Fitting a minibinder to a DUF4258 protein

The surface this binder covers is made of a long loop near the target's N terminus, one face of the helix that follows it, a tryptophan on a nearby strand, and a second loop near the C terminus. The target is a DUF4258 domain-containing protein from Gammaproteobacteria, and the binder is a 70-residue minibinder. All structures and binding outcomes here are computed estimates, and none has been measured.

Target sequence: MKKNNPQGTVVFTLSEYTARKIINDLAENHTDRIRWSKHIKERMLERGVTTGQVLALLKSKRSVFREGPYLEINGDWKFNIKGMAAGSIIELSVAIKNHNDNPTSILITVWVH

Starting binder: QTFEFEPEEAEFLNEFFLAVWLTGGSLRGFREFLEANADLPFSELMALMRKEYPRAWRELERELRRREAQ

Here is the predicted structure of the unmutated complex.
């Protein structure tokens, strides 16, 4: 078996598979736990991105990770996903937070490709 | 604070994070549990996970059986 690093260990973070399954479930079954930052709302207006397009990307099983997932110092799992939604290719910056007892995904920003 | 695991351990923990999420558990709570117990041998950590997160443990077992049946 090939070693993964010289120390034989890796720094823990969520995998792309796990992060995708979590946001898929969140968008399918817990949409009320999705928080829309002021920043993403401004970008959506500027760039003509609808809520429906963002939700479609969050639900996608074929989204592509452009960055992360990374565990941030503040305890958030952050990543960027990209994919097709209603004829546009969009990219979304997401943080998974678990504030108190009410798990939340925070949508940070979006852009159109 | 980040922490380190063998690759196979990290893979198992990822599956368990998903199971915790799917069973309504706290992802933050589980991360804090891991941080508090990261010095344990992994077999002892797993025994505590089964004890403290029994619903997630059963969910993981169900998922693994489902994959083998495909």
């Amino acid at each position: 078996m090939k070693k993964n690093n010289p120390q034989g260990t890796v720094v823990f973070t969520l995998s792309e598979y796990t992060a995708r399954k979590i946001i898929n479930d969140l968008a399918e079954n817990h949409t009320d736990r999705i928080r829309w930052s002021k920043h993403i709302k401004e970008r959506m207006l500027e760039r003509g991105v609808t809520t429906g397009q963002v939700l479609a990307l969050l639900k996608s099983k074929r989204s592509v990770f452009r960055e992360g997932p990374y565990l941030e110092i503040n305890g958030d799992w952050k990543f960027n996903i990209k994919g097709m939604a209603a004829g546009s290719i969009i990219e979304l910056s997401v943080a998974i937070k678990n504030h108190n007892d009410n798990p939340t995904s925070i949508l940070i920003t979006v852009w159109v490709h | 604070q980040t922490f380190e695991f063998e690759p196979e351990e990290a893979e198992f923990l990822n599956e368990f994070f998903l199971a915790v999420w799917l069973t309504g558990g706290s992802l933050r709570g589980f991360r804090e549990f891991l941080e508090a117990n990261a010095d344990l041998p992994f077999s002892e950590l797993m025994a505590l996970m089964r004890k403290e997160y029994p619903r997630a443990w059963r969910e993981l077992e169900r998922e693994l059986r489902r994959r083998e049946a495909q």

Each round alters the best design so far, initially the starting binder, and only improvements are carried forward. Target residues are always identified as such, and all others belong to the binder.

Round 1 makes the changes F3W/L18M. F3, in the binder's opening loop, rests against target F12 and shares a backbone hydrogen bond with it, while L18 in helix 1 touches target K21. Predicted affinity falls sharply. The variant cannot be placed reliably on the target, so neither the larger ring nor the more flexible methionine can be singled out as the cause.

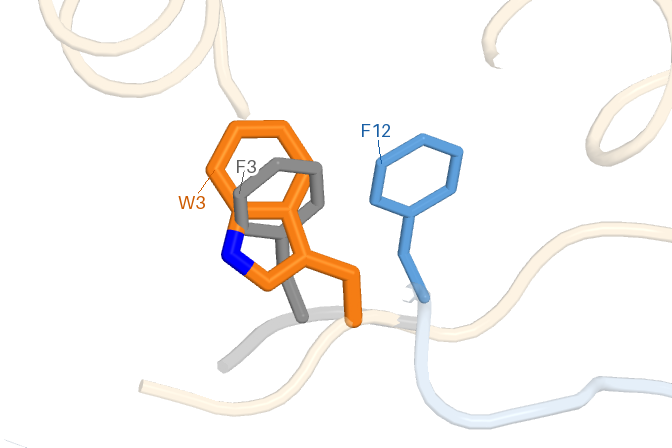
F3W beside target F12, with the variant laid onto the earlier pose, the old side chain in gray, the new one in orange and the target in blue. Each close-up shows one of several predicted models, with close polar atoms joined by dashes; the discussion ignores those that don't recur across predictions.

Round 2 tries W21Y. In helix 1, W21 lies against target I22, L26 and P103 and hydrogen-bonds to target D25. Modelled binding is judged far worse than that of the best design so far. In a shifted pose, tyrosine still reaches target D25 and P103 but leaves I22 and L26, and F3 loses its backbone bond to target F12. In this setting, the smaller ring seems to cover the hydrophobic patch less well.

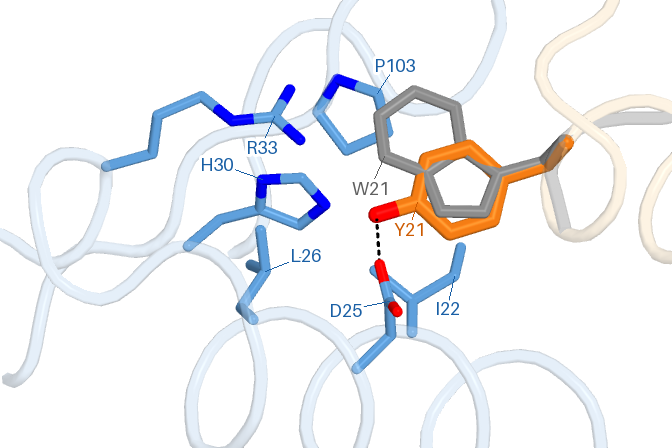
W21Y near target I22, D25, L26 and P103, with the old binder laid onto the new pose.

Round 3 combines N14V/F17Y in helix 1. N14 hydrogen-bonds to the backbone of target T13 and S15 and the side chains of target S15 and T18, while F17 sits against target F12, L14 and W77. The pair is predicted to make a much poorer binder, and no dependable pose emerges. Valine cannot form side-chain hydrogen bonds, and tyrosine brings a hydroxyl into a nonpolar site, so either could be responsible.

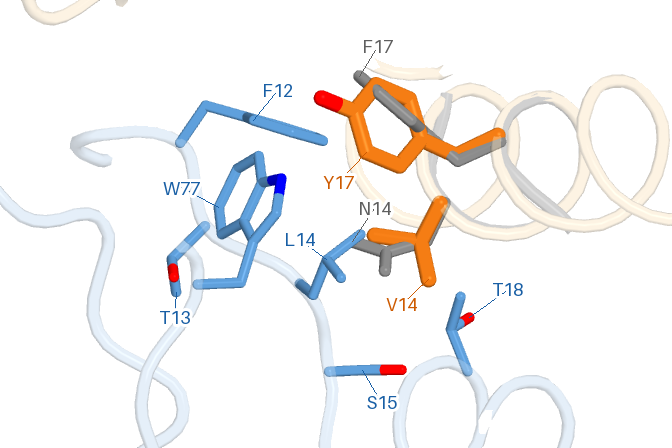
N14V/F17Y laid onto the earlier pose, among target F12, T13, L14, S15, T18 and W77.

Round 4 tests W21L, replacing the ring that meets target I22, D25, L26 and P103. Binding is expected to be far poorer. The prediction settles on no clear arrangement, plausibly because leucine offers neither the broad face of tryptophan nor a hydrogen bond donor for target D25.

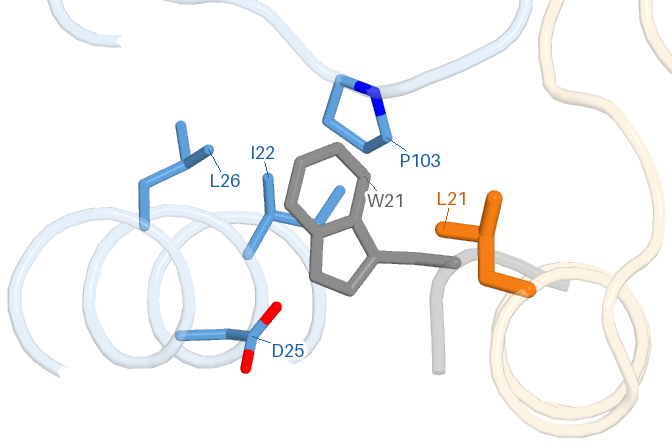
W21L with target I22, D25, L26 and P103.

Round 5 makes W21Y/R31L. W21 occupies the patch around target I22 and D25, and R31 in helix 2 touches target L71. The computed outcome is a tighter binder, and both changes are carried forward. The pose shifts, with L31 settling against target F12 and W77. Y21 now reaches target I22, L26 and P103 while bonding to D25, and F17 also meets target I22.

Since W21Y alone fares so badly in round 2, the difference belongs to R31L. Leucine probably suits the target's aromatic cluster better than a charged arginine does, seating the binder so that tyrosine fits. R31L is not tested alone, so whether tyrosine has any advantage over tryptophan here remains open.

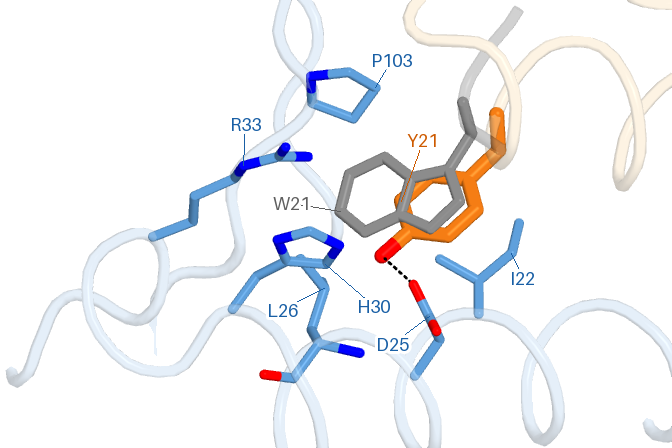
W21Y in the W21Y/R31L variant, with target I22, D25, L26 and P103.

Round 6 introduces A10Q at a helix 1 position with no lasting target contact. In the model, affinity appears much lower than that of the best design so far. Glutamine only grazes target F12, while N14 loses its packing against target S15 and F17 leaves target W77. The longer side chain may disturb these neighbors, although such modest differences hardly explain so large a drop.

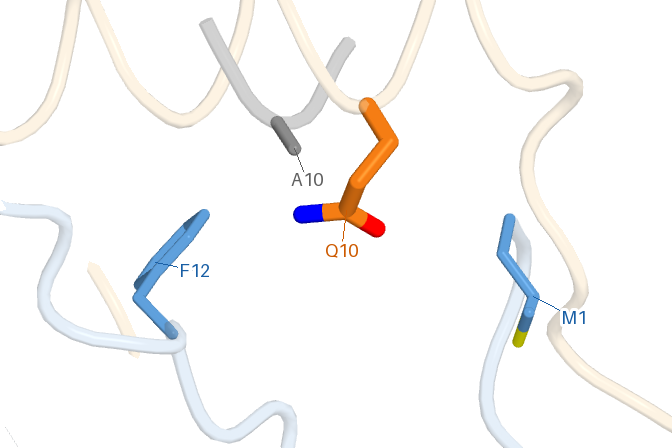
A10Q with target M1 and F12.

Round 7 pairs G25Y/L34M. G25, in the loop between helices 1 and 2, brushes target D101 and P103, and L34 in helix 2 rests on target F12. Together the changes appear to lower predicted affinity. Tyrosine gains no firmer contact than glycine has, methionine holds none, and in the shifted pose F17 also leaves target F12. The opening loop gains contacts, but poorer coverage of target F12 by the helices may outweigh them. Neither change is isolated.

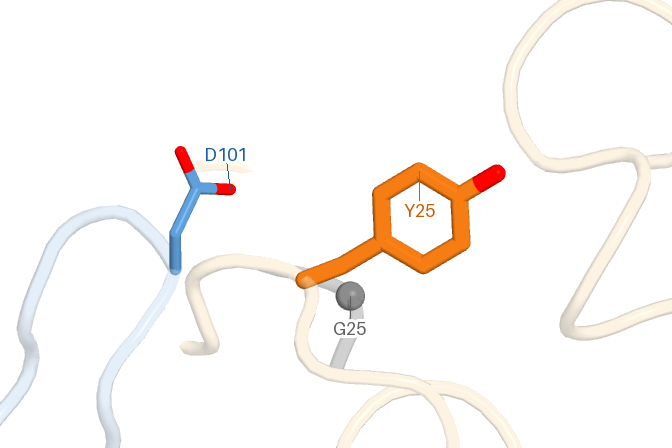
G25Y beside target D101.

Round 8 makes T2R in the opening loop, where T2 leans on target V11. Computed binding is judged about equivalent, so T2 stays. Arginine makes the same contact, which suggests that it does not depend on threonine's particular shape.

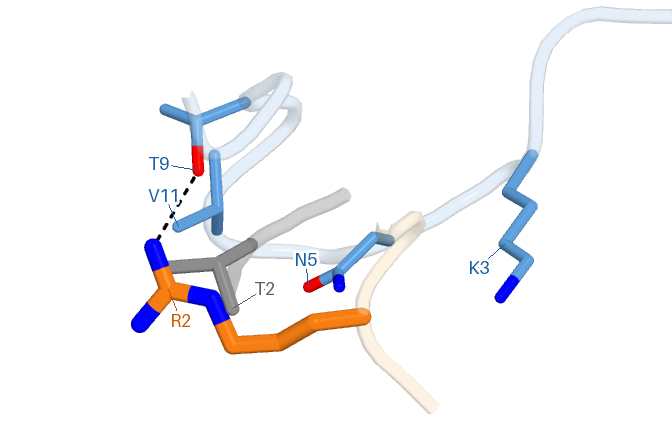
T2R with target K3, N5, T9 and V11.

Round 9 tries F17L. F17 now lies among target F12, L14, I22 and W77. The change is predicted to give a poorer binder. Leucine retains only target L14 and W77, and the pose shifts, adding contacts in the opening loop. Hydrophobicity alone seems insufficient here, since the larger, flat ring spans more of the site.

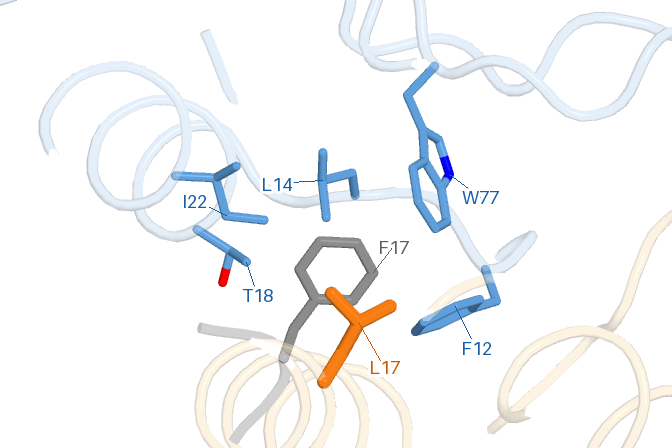
F17L among target F12, L14, T18, I22 and W77.

Round 10 places L27P near the start of helix 2, where leucine touches target N98 and P103. With this change, binding is expected to be weaker. Proline keeps only target P103, and Y21 loses target L26, although Q1 gains backbone bonds to target Q7 and G8. Proline's shorter reach and constrained backbone probably fit this edge of the interface less well.

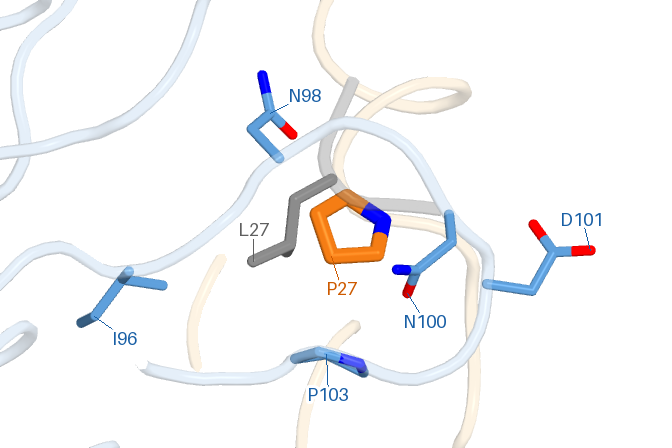
L27P with target I96, N98, N100, D101 and P103.

Round 11 tests F5M, at an opening-loop residue that rests on target V10. The prediction puts the variant on par with the best design so far, and F5 is retained. Methionine keeps the contact, and in a shifted pose A38 forms a backbone bond with target V10. A flexible nonpolar chain apparently serves as well as a ring here.

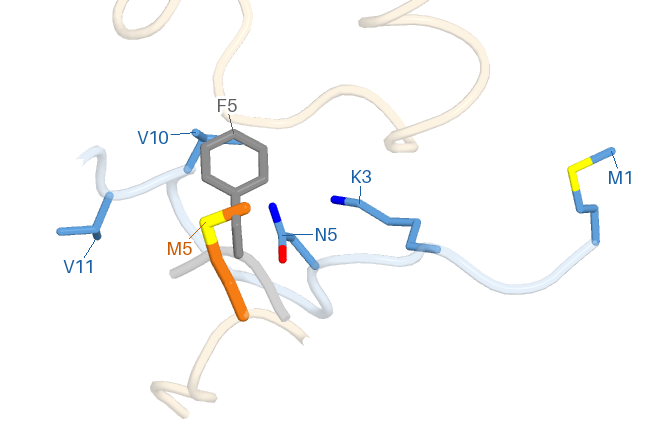
F5M with target M1, K3, N5, V10 and V11.

Round 12 makes S26H in the loop before helix 2, where serine skims target N98, N100 and D101. Modelled affinity seems about the same, and S26 stays. Histidine lies more firmly against target N100, while F17 loses target W77, so the gain and loss may cancel.

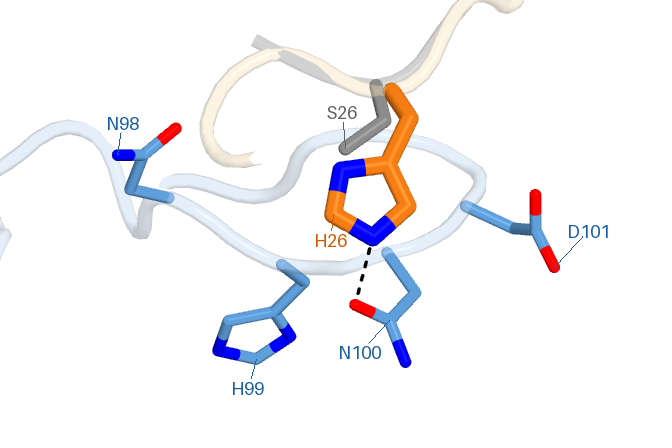
S26H beside target N98, H99, N100 and D101.

Round 13 combines L31K/E35K in helix 2. L31 covers target F12 and W77, and E35 touches target V10. The pair leaves predicted affinity far lower, with no trustworthy pose. A charge at position 31 would suit the aromatic cluster poorly, consistent with leucine's advantage over arginine, but the charge reversal at position 35 may also contribute.

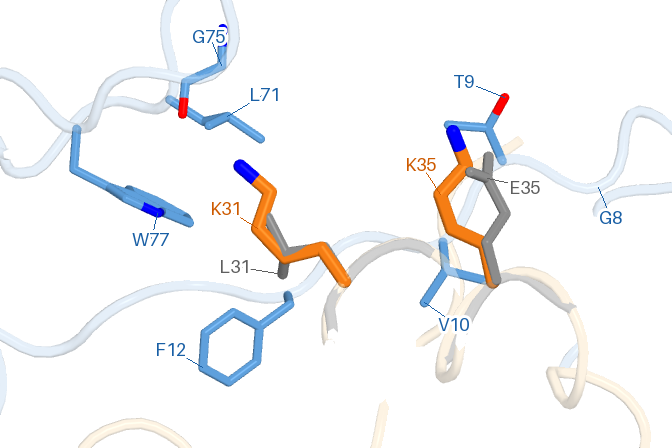
L31K/E35K laid onto the earlier pose, near target V10, F12, L71 and W77.

Round 14 tries E9Q/N14D in helix 1. E9 has no stable target contact, whereas N14 bonds to target T13, S15 and T18 and touches target F12. Binding is judged worse in the model. The pose shifts, and aspartate keeps the bonds to target S15 and T18 but loses both target F12 and the backbone of target T13. Asparagine's amide can donate and accept hydrogen bonds, while a carboxylate only accepts. That is a likely explanation, though E9Q cannot be excluded.

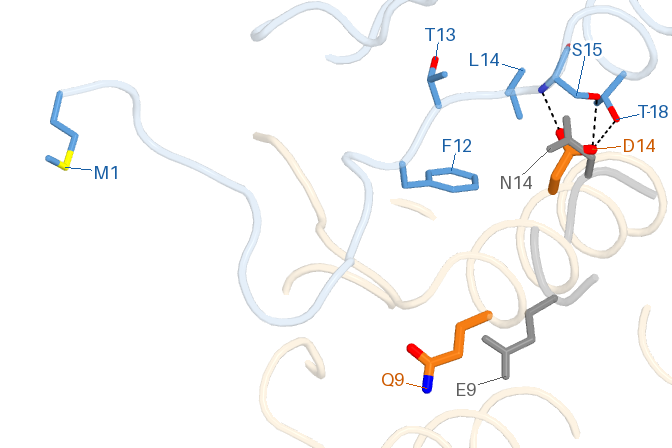
E9Q/N14D with target F12, T13, L14, S15 and T18.

Round 15 makes Y21V. Y21 lies against target I22, L26 and P103 and bonds to target D25. The result is predicted to be a much weaker binder. Valine reaches only target I22 and P103, and as the pose shifts, F17 and L34 both leave target F12. Together with W21L, this suggests that the position needs a large ring bearing a hydrogen bond donor.

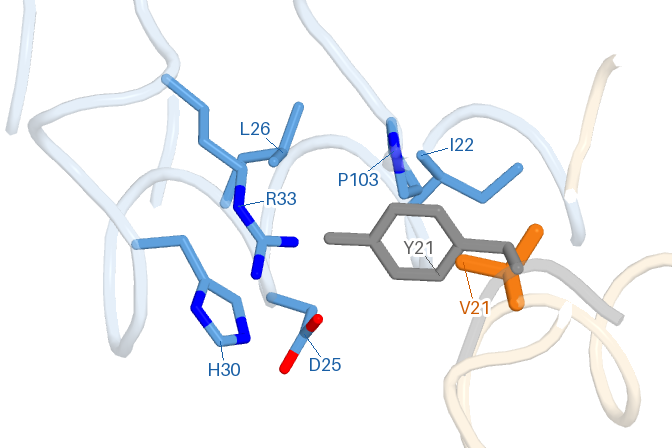
Y21V with target I22, D25, L26 and P103.

Round 16 tests E35L, where glutamate in helix 2 rests against target V10. If the change is made, binding is expected to be poorer. Leucine only brushes target G8, T9 and V10. Glutamate's length or charge may suit this lysine-bearing end of the target, so a hydrophobic neighbor does not always call for a hydrophobic replacement.

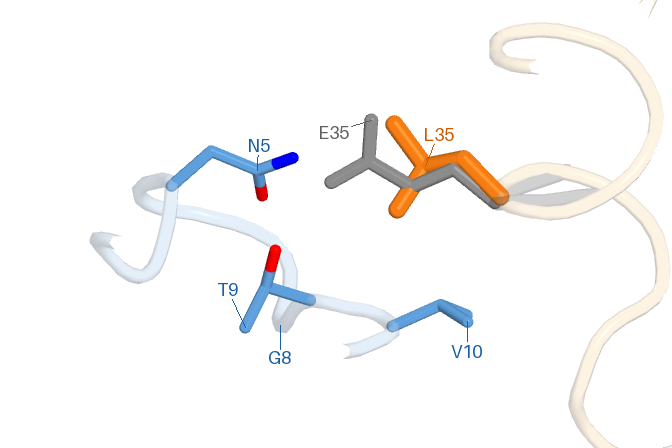
E35L with target N5, G8, T9 and V10.

Round 17 pairs N14Y/F17Y. N14 supplies the hydrogen bonds around target S15, and F17 contacts target F12, L14, I22 and W77. The computed outcome is a far looser binder, whose placement is uncertain. Tyrosine may be too bulky for the small polar site at position 14, or its hydroxyl may be unwelcome at 17. F17Y also appears in round 3, but neither round separates its effect from the loss of N14.

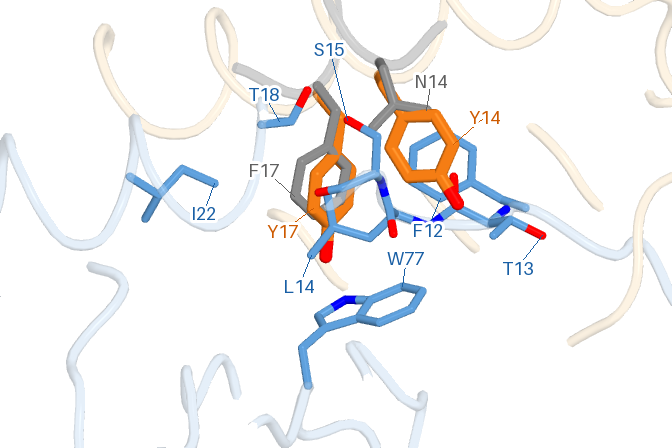
N14Y/F17Y laid onto the earlier pose, among target F12, L14, S15, T18, I22 and W77.

Round 18 makes A38S in the loop after helix 2, where alanine lightly touches target V10. Predicted affinity is seemingly unchanged, and A38 stays. Serine grazes target K3, N5 and V10, while F17 loses target W77. The added hydroxyl appears to find no useful partner.

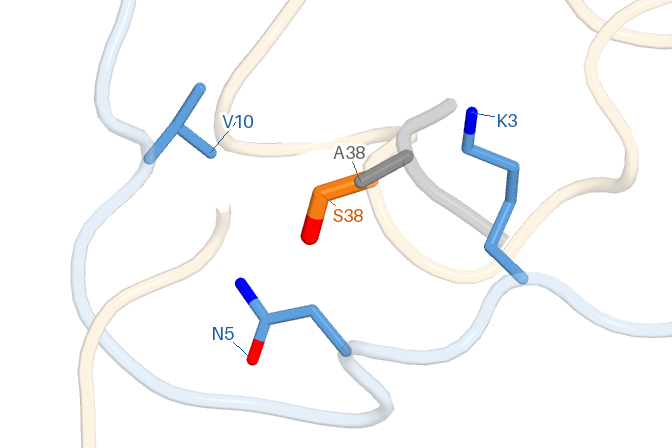
A38S with target K3, N5 and V10.

Round 19 tries D39H in the same loop, at a residue with no persistent target contact. The change raises predicted affinity and is kept. Histidine makes no lasting contact either, so direct contacts do not explain the gain. An effect on the loop's shape or the binder's charge is possible, but remains conjecture.

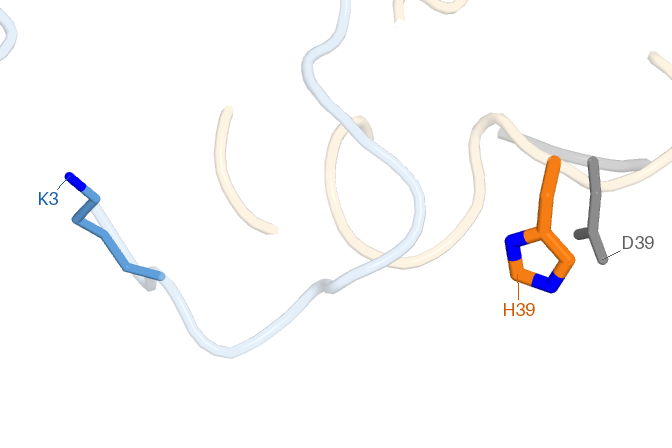
D39H with target K3.

The best design overall is W21Y/R31L/D39H. It has a confidently modelled interface and is predicted to bind far better than the starting binder.

Final binder: QTFEFEPEEAEFLNEFFLAVYLTGGSLRGFLEFLEANAHLPFSELMALMRKEYPRAWRELERELRRREAQ

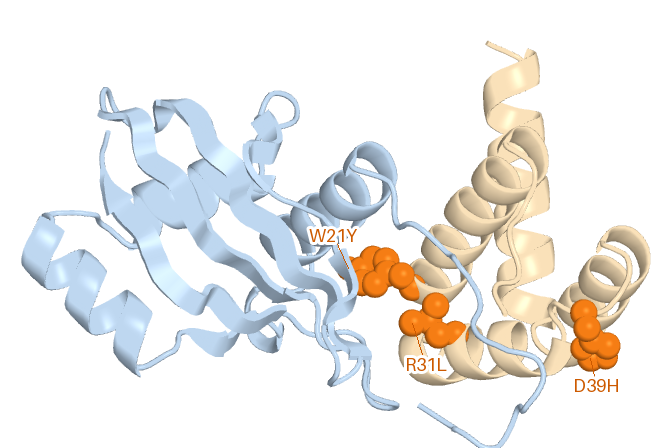
The whole final complex, with the target in pale blue, the binder in pale orange and the side chains that differ from the start as orange spheres.

For this target, the predictions favor a binder whose helices surround target F12 and W77 with nonpolar side chains: phenylalanine at 17 and leucine at 31, with L13 and L34 also meeting target F12. On one side of this cluster, they favor asparagine at 14, a compact donor and acceptor for target T13, S15 and T18. On the other, position 21 calls for an aromatic ring that covers target I22, L26 and P103 while bonding to target D25. Tryptophan does this in the starting binder, and tyrosine does it when paired with L31.

Around the edges, the predictions prefer alanine to glutamine at 10, leucine to proline at 27, glutamate to leucine at 35 and, for unclear reasons, histidine to aspartate at 39. Positions 2, 5, 26 and 38 tolerate the changes tried. The binder's opening loop pairs with the backbone of target T9 and V11 in the final model, but several poorer variants gain backbone bonds through that loop, so these appear to be no substitute for a good fit of the helices. The predictions argue against aliphatic replacements for the rings at 17 and 21 and against a charge at 31. Less certainly, because the evidence comes from paired changes, they also argue against giving up the asparagine at 14.